# Editing a minibinder against a fungal GATA-like protein

A tyrosine sat on one helix of the target site, amid arginines, lysines and a few glutamates, with a second arginine-rich helix nearby. The target was the nitrogen regulatory protein areA GATA-like domain-containing protein from Dothideomycetes incertae sedis, and the binder was a 63-residue miniprotein. All structures and binding outcomes here were predicted by computer, and none was measured.

Target sequence: MSYPSTPIIPYLAPSSSKALFFSRLGWRQDDDWARELYREMKYEAVKGRARTSQNPDNLNPHARADPNVQPPYSSNQISETAMHSEIMNIFVLSQGRVREWFERGHYQNGPTQDNWIIRWLLWHVFRYRDNRNRRRSRSGSVMTGSEVDLDVGGPAVNNNAAGTGSSNTYYDPVRDA

Starting binder: QFFNFRNAKEAEAFIQYLIRHYDDEEGSSSSSGSEAESEEREDAFNNLLEPLVIQLMRLEQAQ

Structure prediction before any mutation:
Amino acid sequence: MSYPSTPIIPYLAPSSSKALFFSRLGWRQDDDWARELYREMKYEAVKGRARTSQNPDNLNPHARADPNVQPPYSSNQISETAMHSEIMNIFVLSQGRVREWFERGHYQNGPTQDNWIIRWLLWHVFRYRDNRNRRRSRSGSVMTGSEVDLDVGGPAVNNNAAGTGSSNTYYDPVRDA
Amino acid sequence: QFFNFRNAKEAEAFIQYLIRHYDDEEGSSSSSGSEAESEEREDAFNNLLEPLVIQLMRLEQAQ
């Protein structure tokens, strides 16, 4: 199947808010069908997160060398190749209404394919689990939701590092070493 | 408590049921609650689903 070089629904950065995501898809946030479909799409991303974060073959080299790394792995421990593969896997496994909407975000990105809708969903389910759920991003100081520190200015790294371990202050250069 | 599934289809159906009823319990689509707090609750719910999703994956592999 050939896909266009630009997706049917224009690309949105993974750091974009849920409100912008809904708006880009043409959805109203108070429409029950859109909210239900969003939850079904997020569920597909949660399955992808589970598949990716349980498999040690997905670890990047830095995390693979660290004996303290245990599943489920955080997004900053997972290689970009593995993340891309999972985005493709989520797409291939998707069915029904979810698949119809995923197709609107699927496109040929140079020599490979990509899907910005799935990437947005996967990034969001990883980010919030890794940074906020384990910690106290809400319990003390750091806002969890669409915070600037996790936006486009920070590449995916910021999205996983800044809030990761959240209050654990993961600015250590260790991740770069 | 509800992890005694006979096959992957049963596990999937239960997970889908939870996803539908999460929205019903949240209930107030017109509520003026903070978006950040709402997203945090959704993320917490998704993290609670993860053990069920892992069980689903194991059942799919056994089939």

In the starting model, the binder's first helix lay against target Tyr43 and Arg39. Its second helix presented acidic side chains to the target's basic ones and ended in a hydrophobic stretch near target Ala50. Each round edited the parent sequence, meaning the best design up to that point, and was compared with it.

## Round 1: A36E

A36E was predicted to be harmless, with no gain either. Neither alanine nor glutamate at this position in the binder's second helix made steady contact with the target, so the added charge had no lasting partner. The parent sequence was kept.

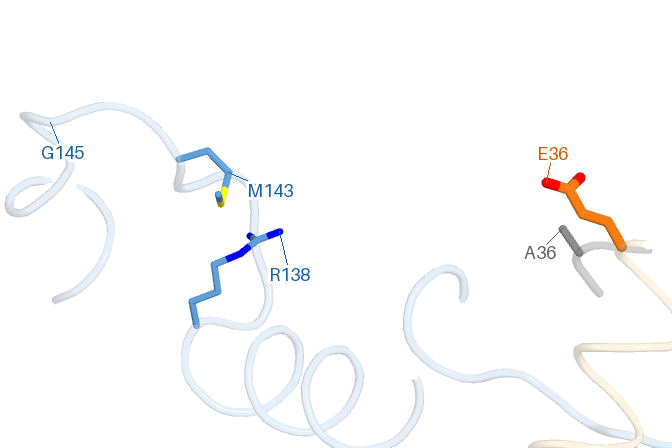
A36E near target Arg138, Met143 and Gly145, with the old side chain gray, the new one orange and target residues blue. Each close-up shows one of several predicted models, with close polar atoms joined by dashes; the text goes by what most predictions agree on, which may be fewer bonds.

## Round 2: Q16R

Predicted affinity was higher with Q16R. Gln16, in the binder's first helix, had only grazed target Tyr43. The longer arginine packed against that ring and formed a salt bridge with target Glu44, which apparently outweighed its closeness to the like charge of target Lys47. Q16R was carried forward.

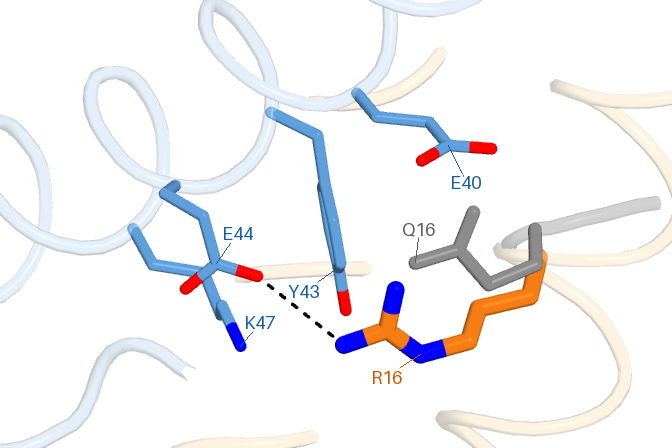
Q16R with target Glu40, Tyr43, Glu44 and Lys47.

## Round 3: A36E + M57F

A36E + M57F scored above the parent sequence, and both edits were retained. Binder Glu36 again had no steady contact. Late in the second helix, Met57 had rested on target Ala50 and Arg51, and phenylalanine extended that packing to target Lys47. A flat ring can lie over an alanine and the hydrocarbon stems of basic side chains. Since A36E alone had made no difference earlier, M57F was the likelier source of the gain.

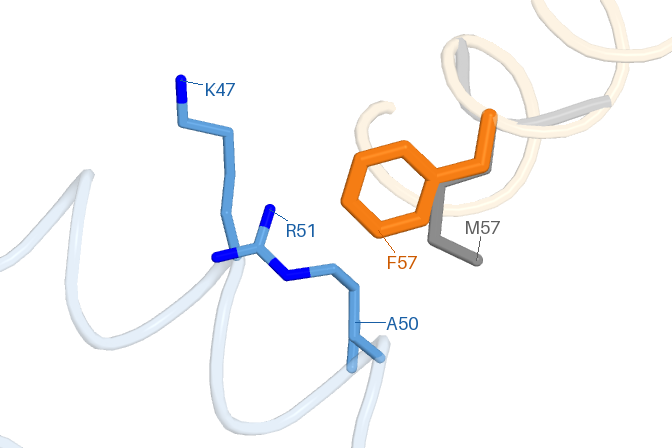
M57F with target Lys47, Ala50 and Arg51, the old binder laid onto the new pose.

## Round 4: V53E

V53E was predicted to be very harmful and was discarded. Val53, in the binder's second helix, had packed against target Lys47. Glutamate kept that contact and also packed on and hydrogen-bonded to target Tyr43, but the pose shifted. Binder Glu12 lost its bonds to target Tyr43 and Lys47, and binder Arg16 lost its salt bridge to target Glu44. A charged group probably fitted poorly where the valine had been, and contacts gained elsewhere did not compensate.

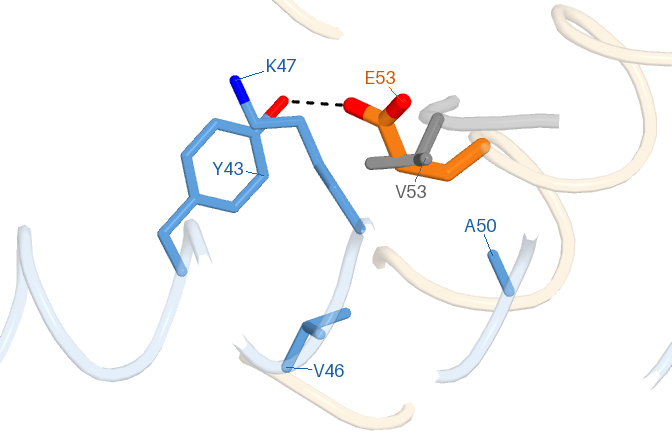
V53E with target Tyr43, Val46, Lys47 and Ala50.

## Round 5: N46D

With N46D, predicted affinity was far higher, and this became the parent sequence. Asn46, midway along the binder's second helix, had simply packed against target Val46. Aspartate, nearly the same shape but negatively charged, formed salt bridges with target Arg49 and Arg132 and packed on target Tyr128. Linking arginines from both target helices plausibly explained the gain.

The pose moved as well. Binder Glu39 paired with target Arg127 and binder Glu42 hydrogen-bonded to target Tyr38, while binder Glu50 gave up its salt bridge to target Arg49.

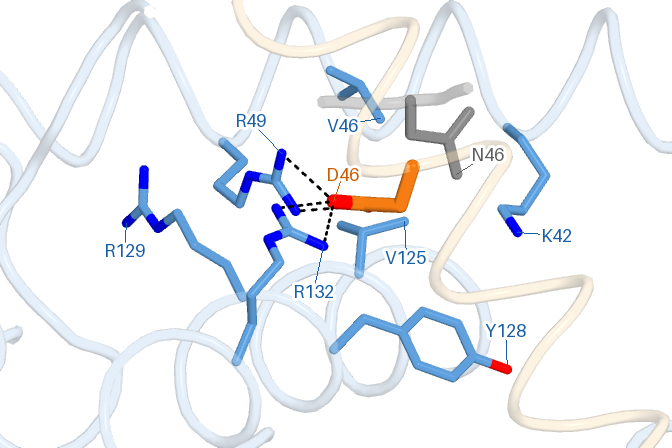
N46D with target Lys42, Val46, Arg49, Val125, Tyr128, Arg129 and Arg132.

## Round 6: F57L

F57L scored level with the parent sequence and was not adopted. Leucine packed only on target Ala50, losing the ring's contacts with target Lys47 and Arg51. New contacts elsewhere, including a restored salt bridge from binder Glu50 to target Arg49, may have offset this. In this background, position 57 did not need to be aromatic.

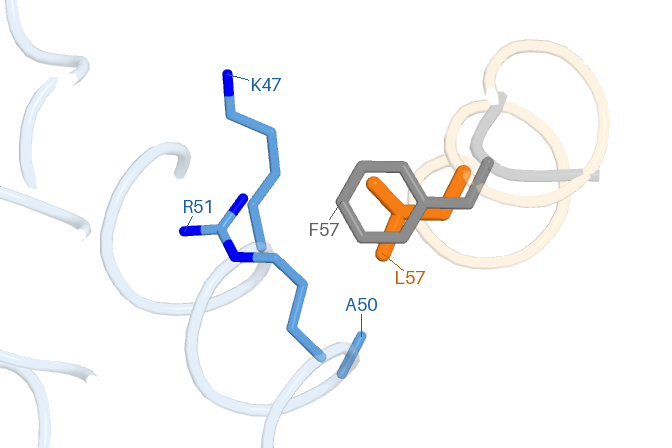
F57L with target Lys47, Ala50 and Arg51.

## Round 7: R20K

R20K left predicted affinity about where it was. In the binder's first helix, lysine packed against target Glu36 just as arginine had, so either long basic side chain seemed to serve. The pose shifted and binder Glu39 gained contact with target Tyr128, to no net benefit. Arg20 stayed.

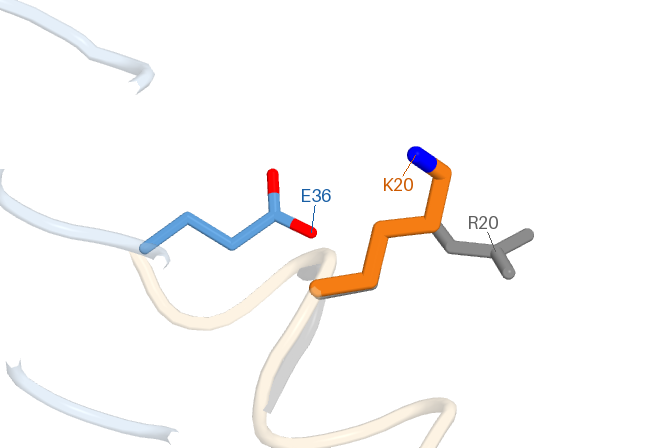
R20K with target Glu36.

## Round 8: A44E

A44E was predicted to be harmless but no help, and was left out. Although it lay in the binder's second helix next to contacting residues, position 44 had no steady target contact before or after. Extra negative charge without a partner appeared to add nothing.

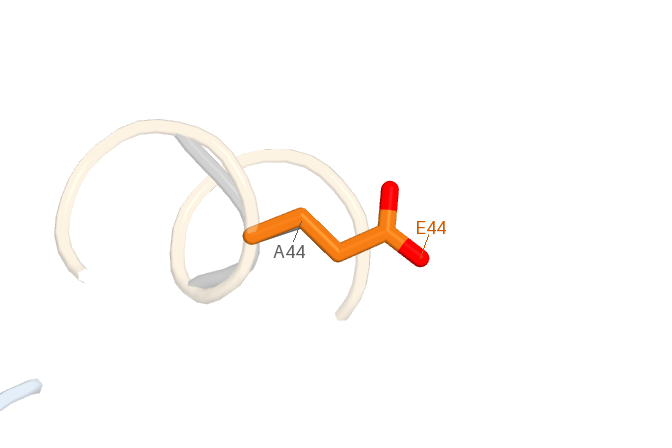
A44E, with no target residue close enough to be drawn.

## Round 9: E39D

The E39D design scored about the same as the parent sequence, which was kept. The shorter acid in the binder's second helix still formed the salt bridge to target Arg127, suggesting that its length mattered little. Binder Asp43 lost a backbone hydrogen bond with target Arg132 at no evident cost.

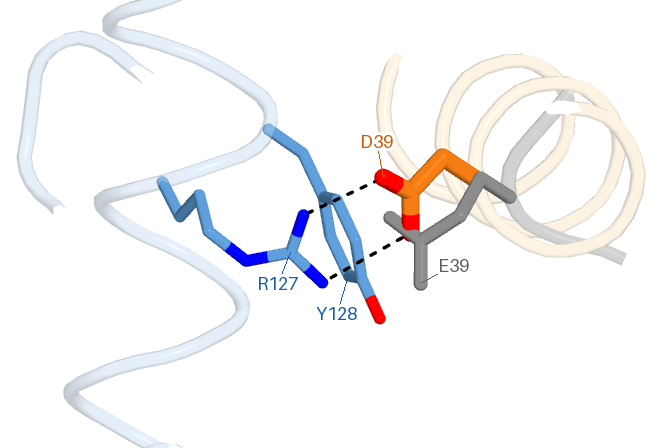
E39D with target Arg127 and Tyr128.

## Round 10: I15G

Predicted affinity was lower with I15G, so the edit was dropped. Ile15, in the binder's first helix, had packed against target Tyr43, whereas glycine hardly reached it. The lost hydrophobic cover was the likely cause, and glycine also tends to destabilize helices.

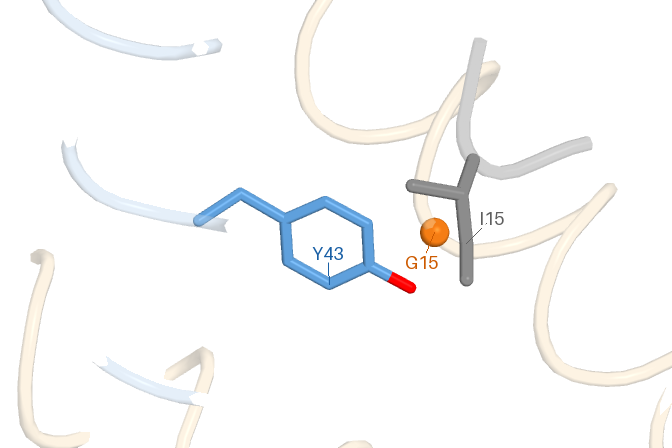
I15G with target Tyr43.

## Round 11: D24W

D24W made no appreciable difference to predicted affinity and was not kept. Asp24, in the loop between the binder's helices, had formed salt bridges with target Arg35 and Arg39. Tryptophan replaced them with packing on target Arg39. Aromatic rings often sit well against arginine, so this may have been an even trade.

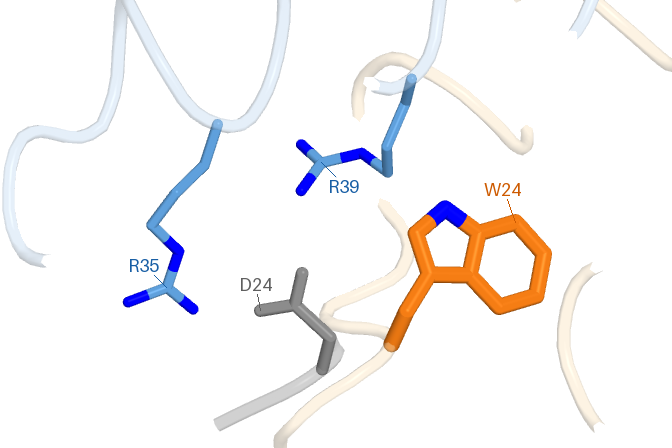
D24W with target Arg35 and Arg39.

## Round 12: E12I

E12I scored neither above nor below the parent sequence, and Glu12 remained. This residue of the binder's first helix had hydrogen-bonded to target Tyr43 at the start, but by now it only brushed the ring. Isoleucine did no more, which suggested that the position had become peripheral.

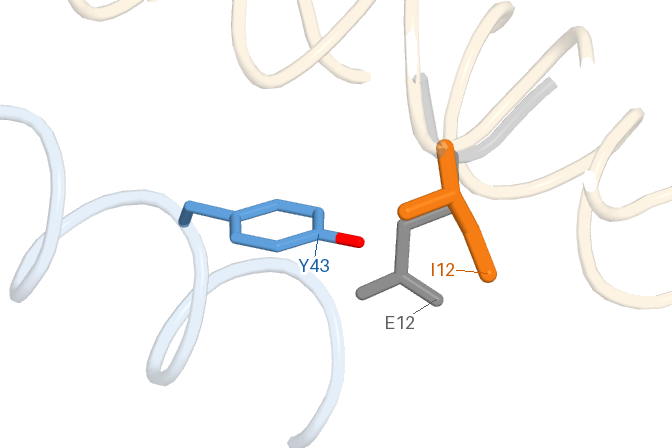
E12I with target Tyr43.

## Round 13: R41F + N47D

Together, R41F + N47D were predicted to be neutral, and neither was carried forward. Both lay in the binder's second helix, where position 41 had no steady contact in either form. Asn47 had packed on and hydrogen-bonded to target Arg132. Aspartate formed a salt bridge with it instead, and packed on and hydrogen-bonded to target Tyr128. However, the pose shifted, separating binder Glu39 from target Arg127 and binder Glu42 from target Tyr38. Gains and losses may have cancelled.

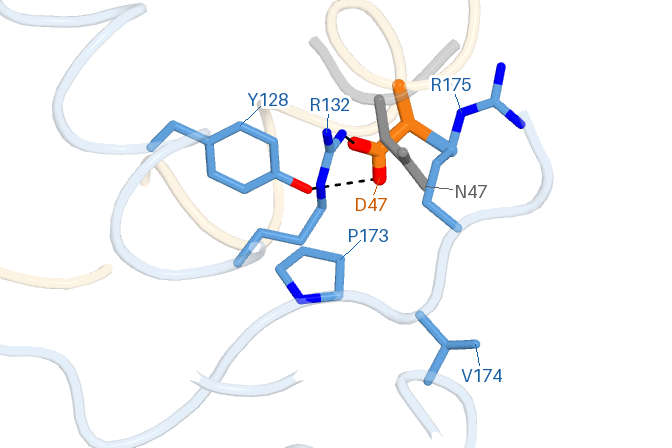
N47D with target Tyr128, Arg132, Pro173, Val174 and Arg175.

## Round 14: D43Y

D43Y was predicted to be harmful and was set aside. Asp43, in the binder's second helix, had formed salt bridges with target Arg132 and Arg135. The new tyrosine packed on target Tyr128, Arg129 and Arg132 and hydrogen-bonded to the backbone of target Tyr128. The pose shifted, again breaking the contacts with target Arg127 and Tyr38. Those losses had been tolerated in the previous round, so the missing charge or added bulk seemed the likelier problem.

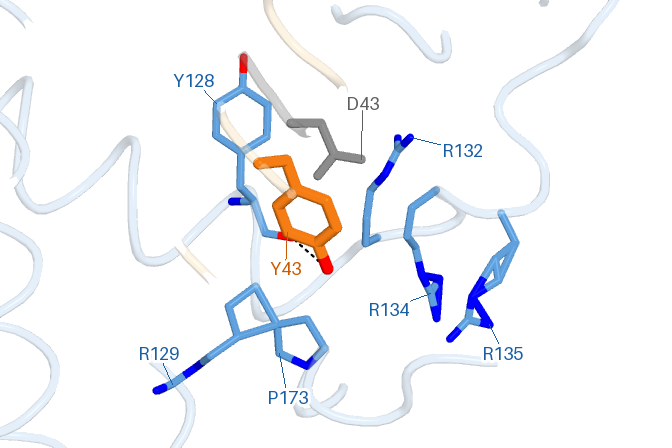
D43Y with target Tyr128, Arg129, Arg132, Arg134, Arg135 and Pro173.

## Round 15: E42K + E50I

E42K + E50I scored far below the parent sequence, which was retained. Both edits removed acids from the binder's second helix. Glu42 had formed salt bridges with target Lys18 and Lys42 and a hydrogen bond to target Tyr38, while lysine merely skimmed target Tyr128. Glu50 had paired with target Arg129 and Arg132, while isoleucine packed on target Arg49 and Pro72. The pose shifted, and binder Ile19 and Tyr22 lost contacts around target Arg39. Poorer charge matching probably caused the drop, though each edit's share was unknown.

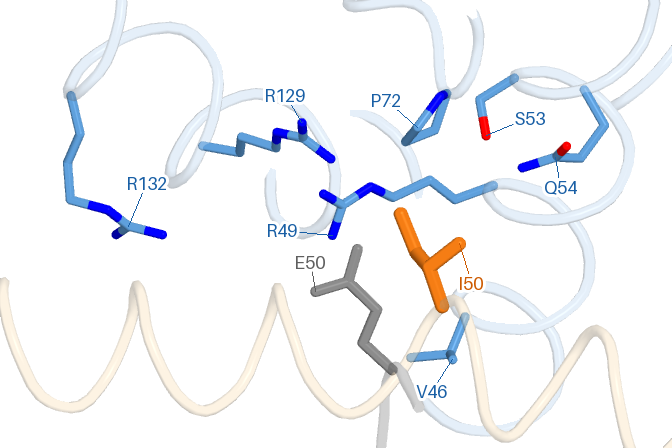
E50I with target Val46, Arg49, Ser53, Gln54, Pro72, Arg129 and Arg132.

## Round 16: K9E + R41F

Predicted affinity was essentially unchanged by K9E + R41F, and the pair was not adopted. Position 9 in the binder's first helix and position 41 in its second made no steady target contact before or after, consistent with their tolerating very different side chains.

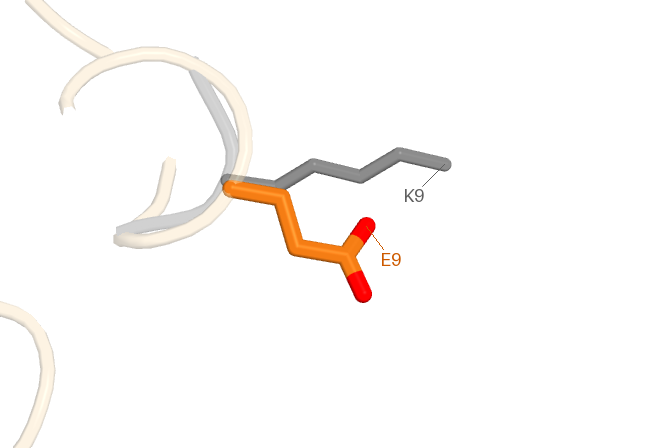
K9E, with no target residue near enough to be shown.

## The resulting design

The best design was the one from round 5, carrying Q16R + A36E + N46D + M57F. It scored far above the starting binder, with a confidently predicted interface.

Final binder: QFFNFRNAKEAEAFIRYLIRHYDDEEGSSSSSGSEEESEEREDAFDNLLEPLVIQLFRLEQAQ

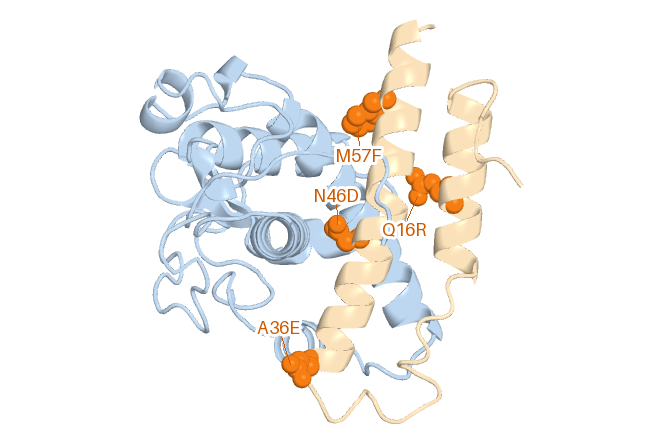
The whole final complex, with the target pale blue, the binder pale orange and side chains that differ from the start as orange spheres.

## What the predictions favored

The predictions favored acids along the binder's second helix, facing the target's basic cluster. The clearest cases were binder Asp46, between target Arg49 and Arg132, and binder Asp43, against target Arg132 and Arg135. Binder Glu42 and Glu50 were supported as a pair, and either acid served at position 39.

They also favored nonpolar packing along the helix bearing target Tyr43. Binder Ile15 and Val53 lay against that ring, as did the untested Ile19 and Leu49. Phenylalanine or leucine at binder position 57 covered target Ala50. Arginine was preferred to glutamine at binder position 16, where it still packed on target Tyr43 in the final model, although its salt bridge to target Glu44 had not persisted.

The binder changes to avoid were glycine at 15, glutamate at 53, tyrosine at 43, and replacing the acids at 42 and 50 together. Edits at positions without a steady target partner, such as 9, 36, 41 and 44, showed no predicted benefit of their own.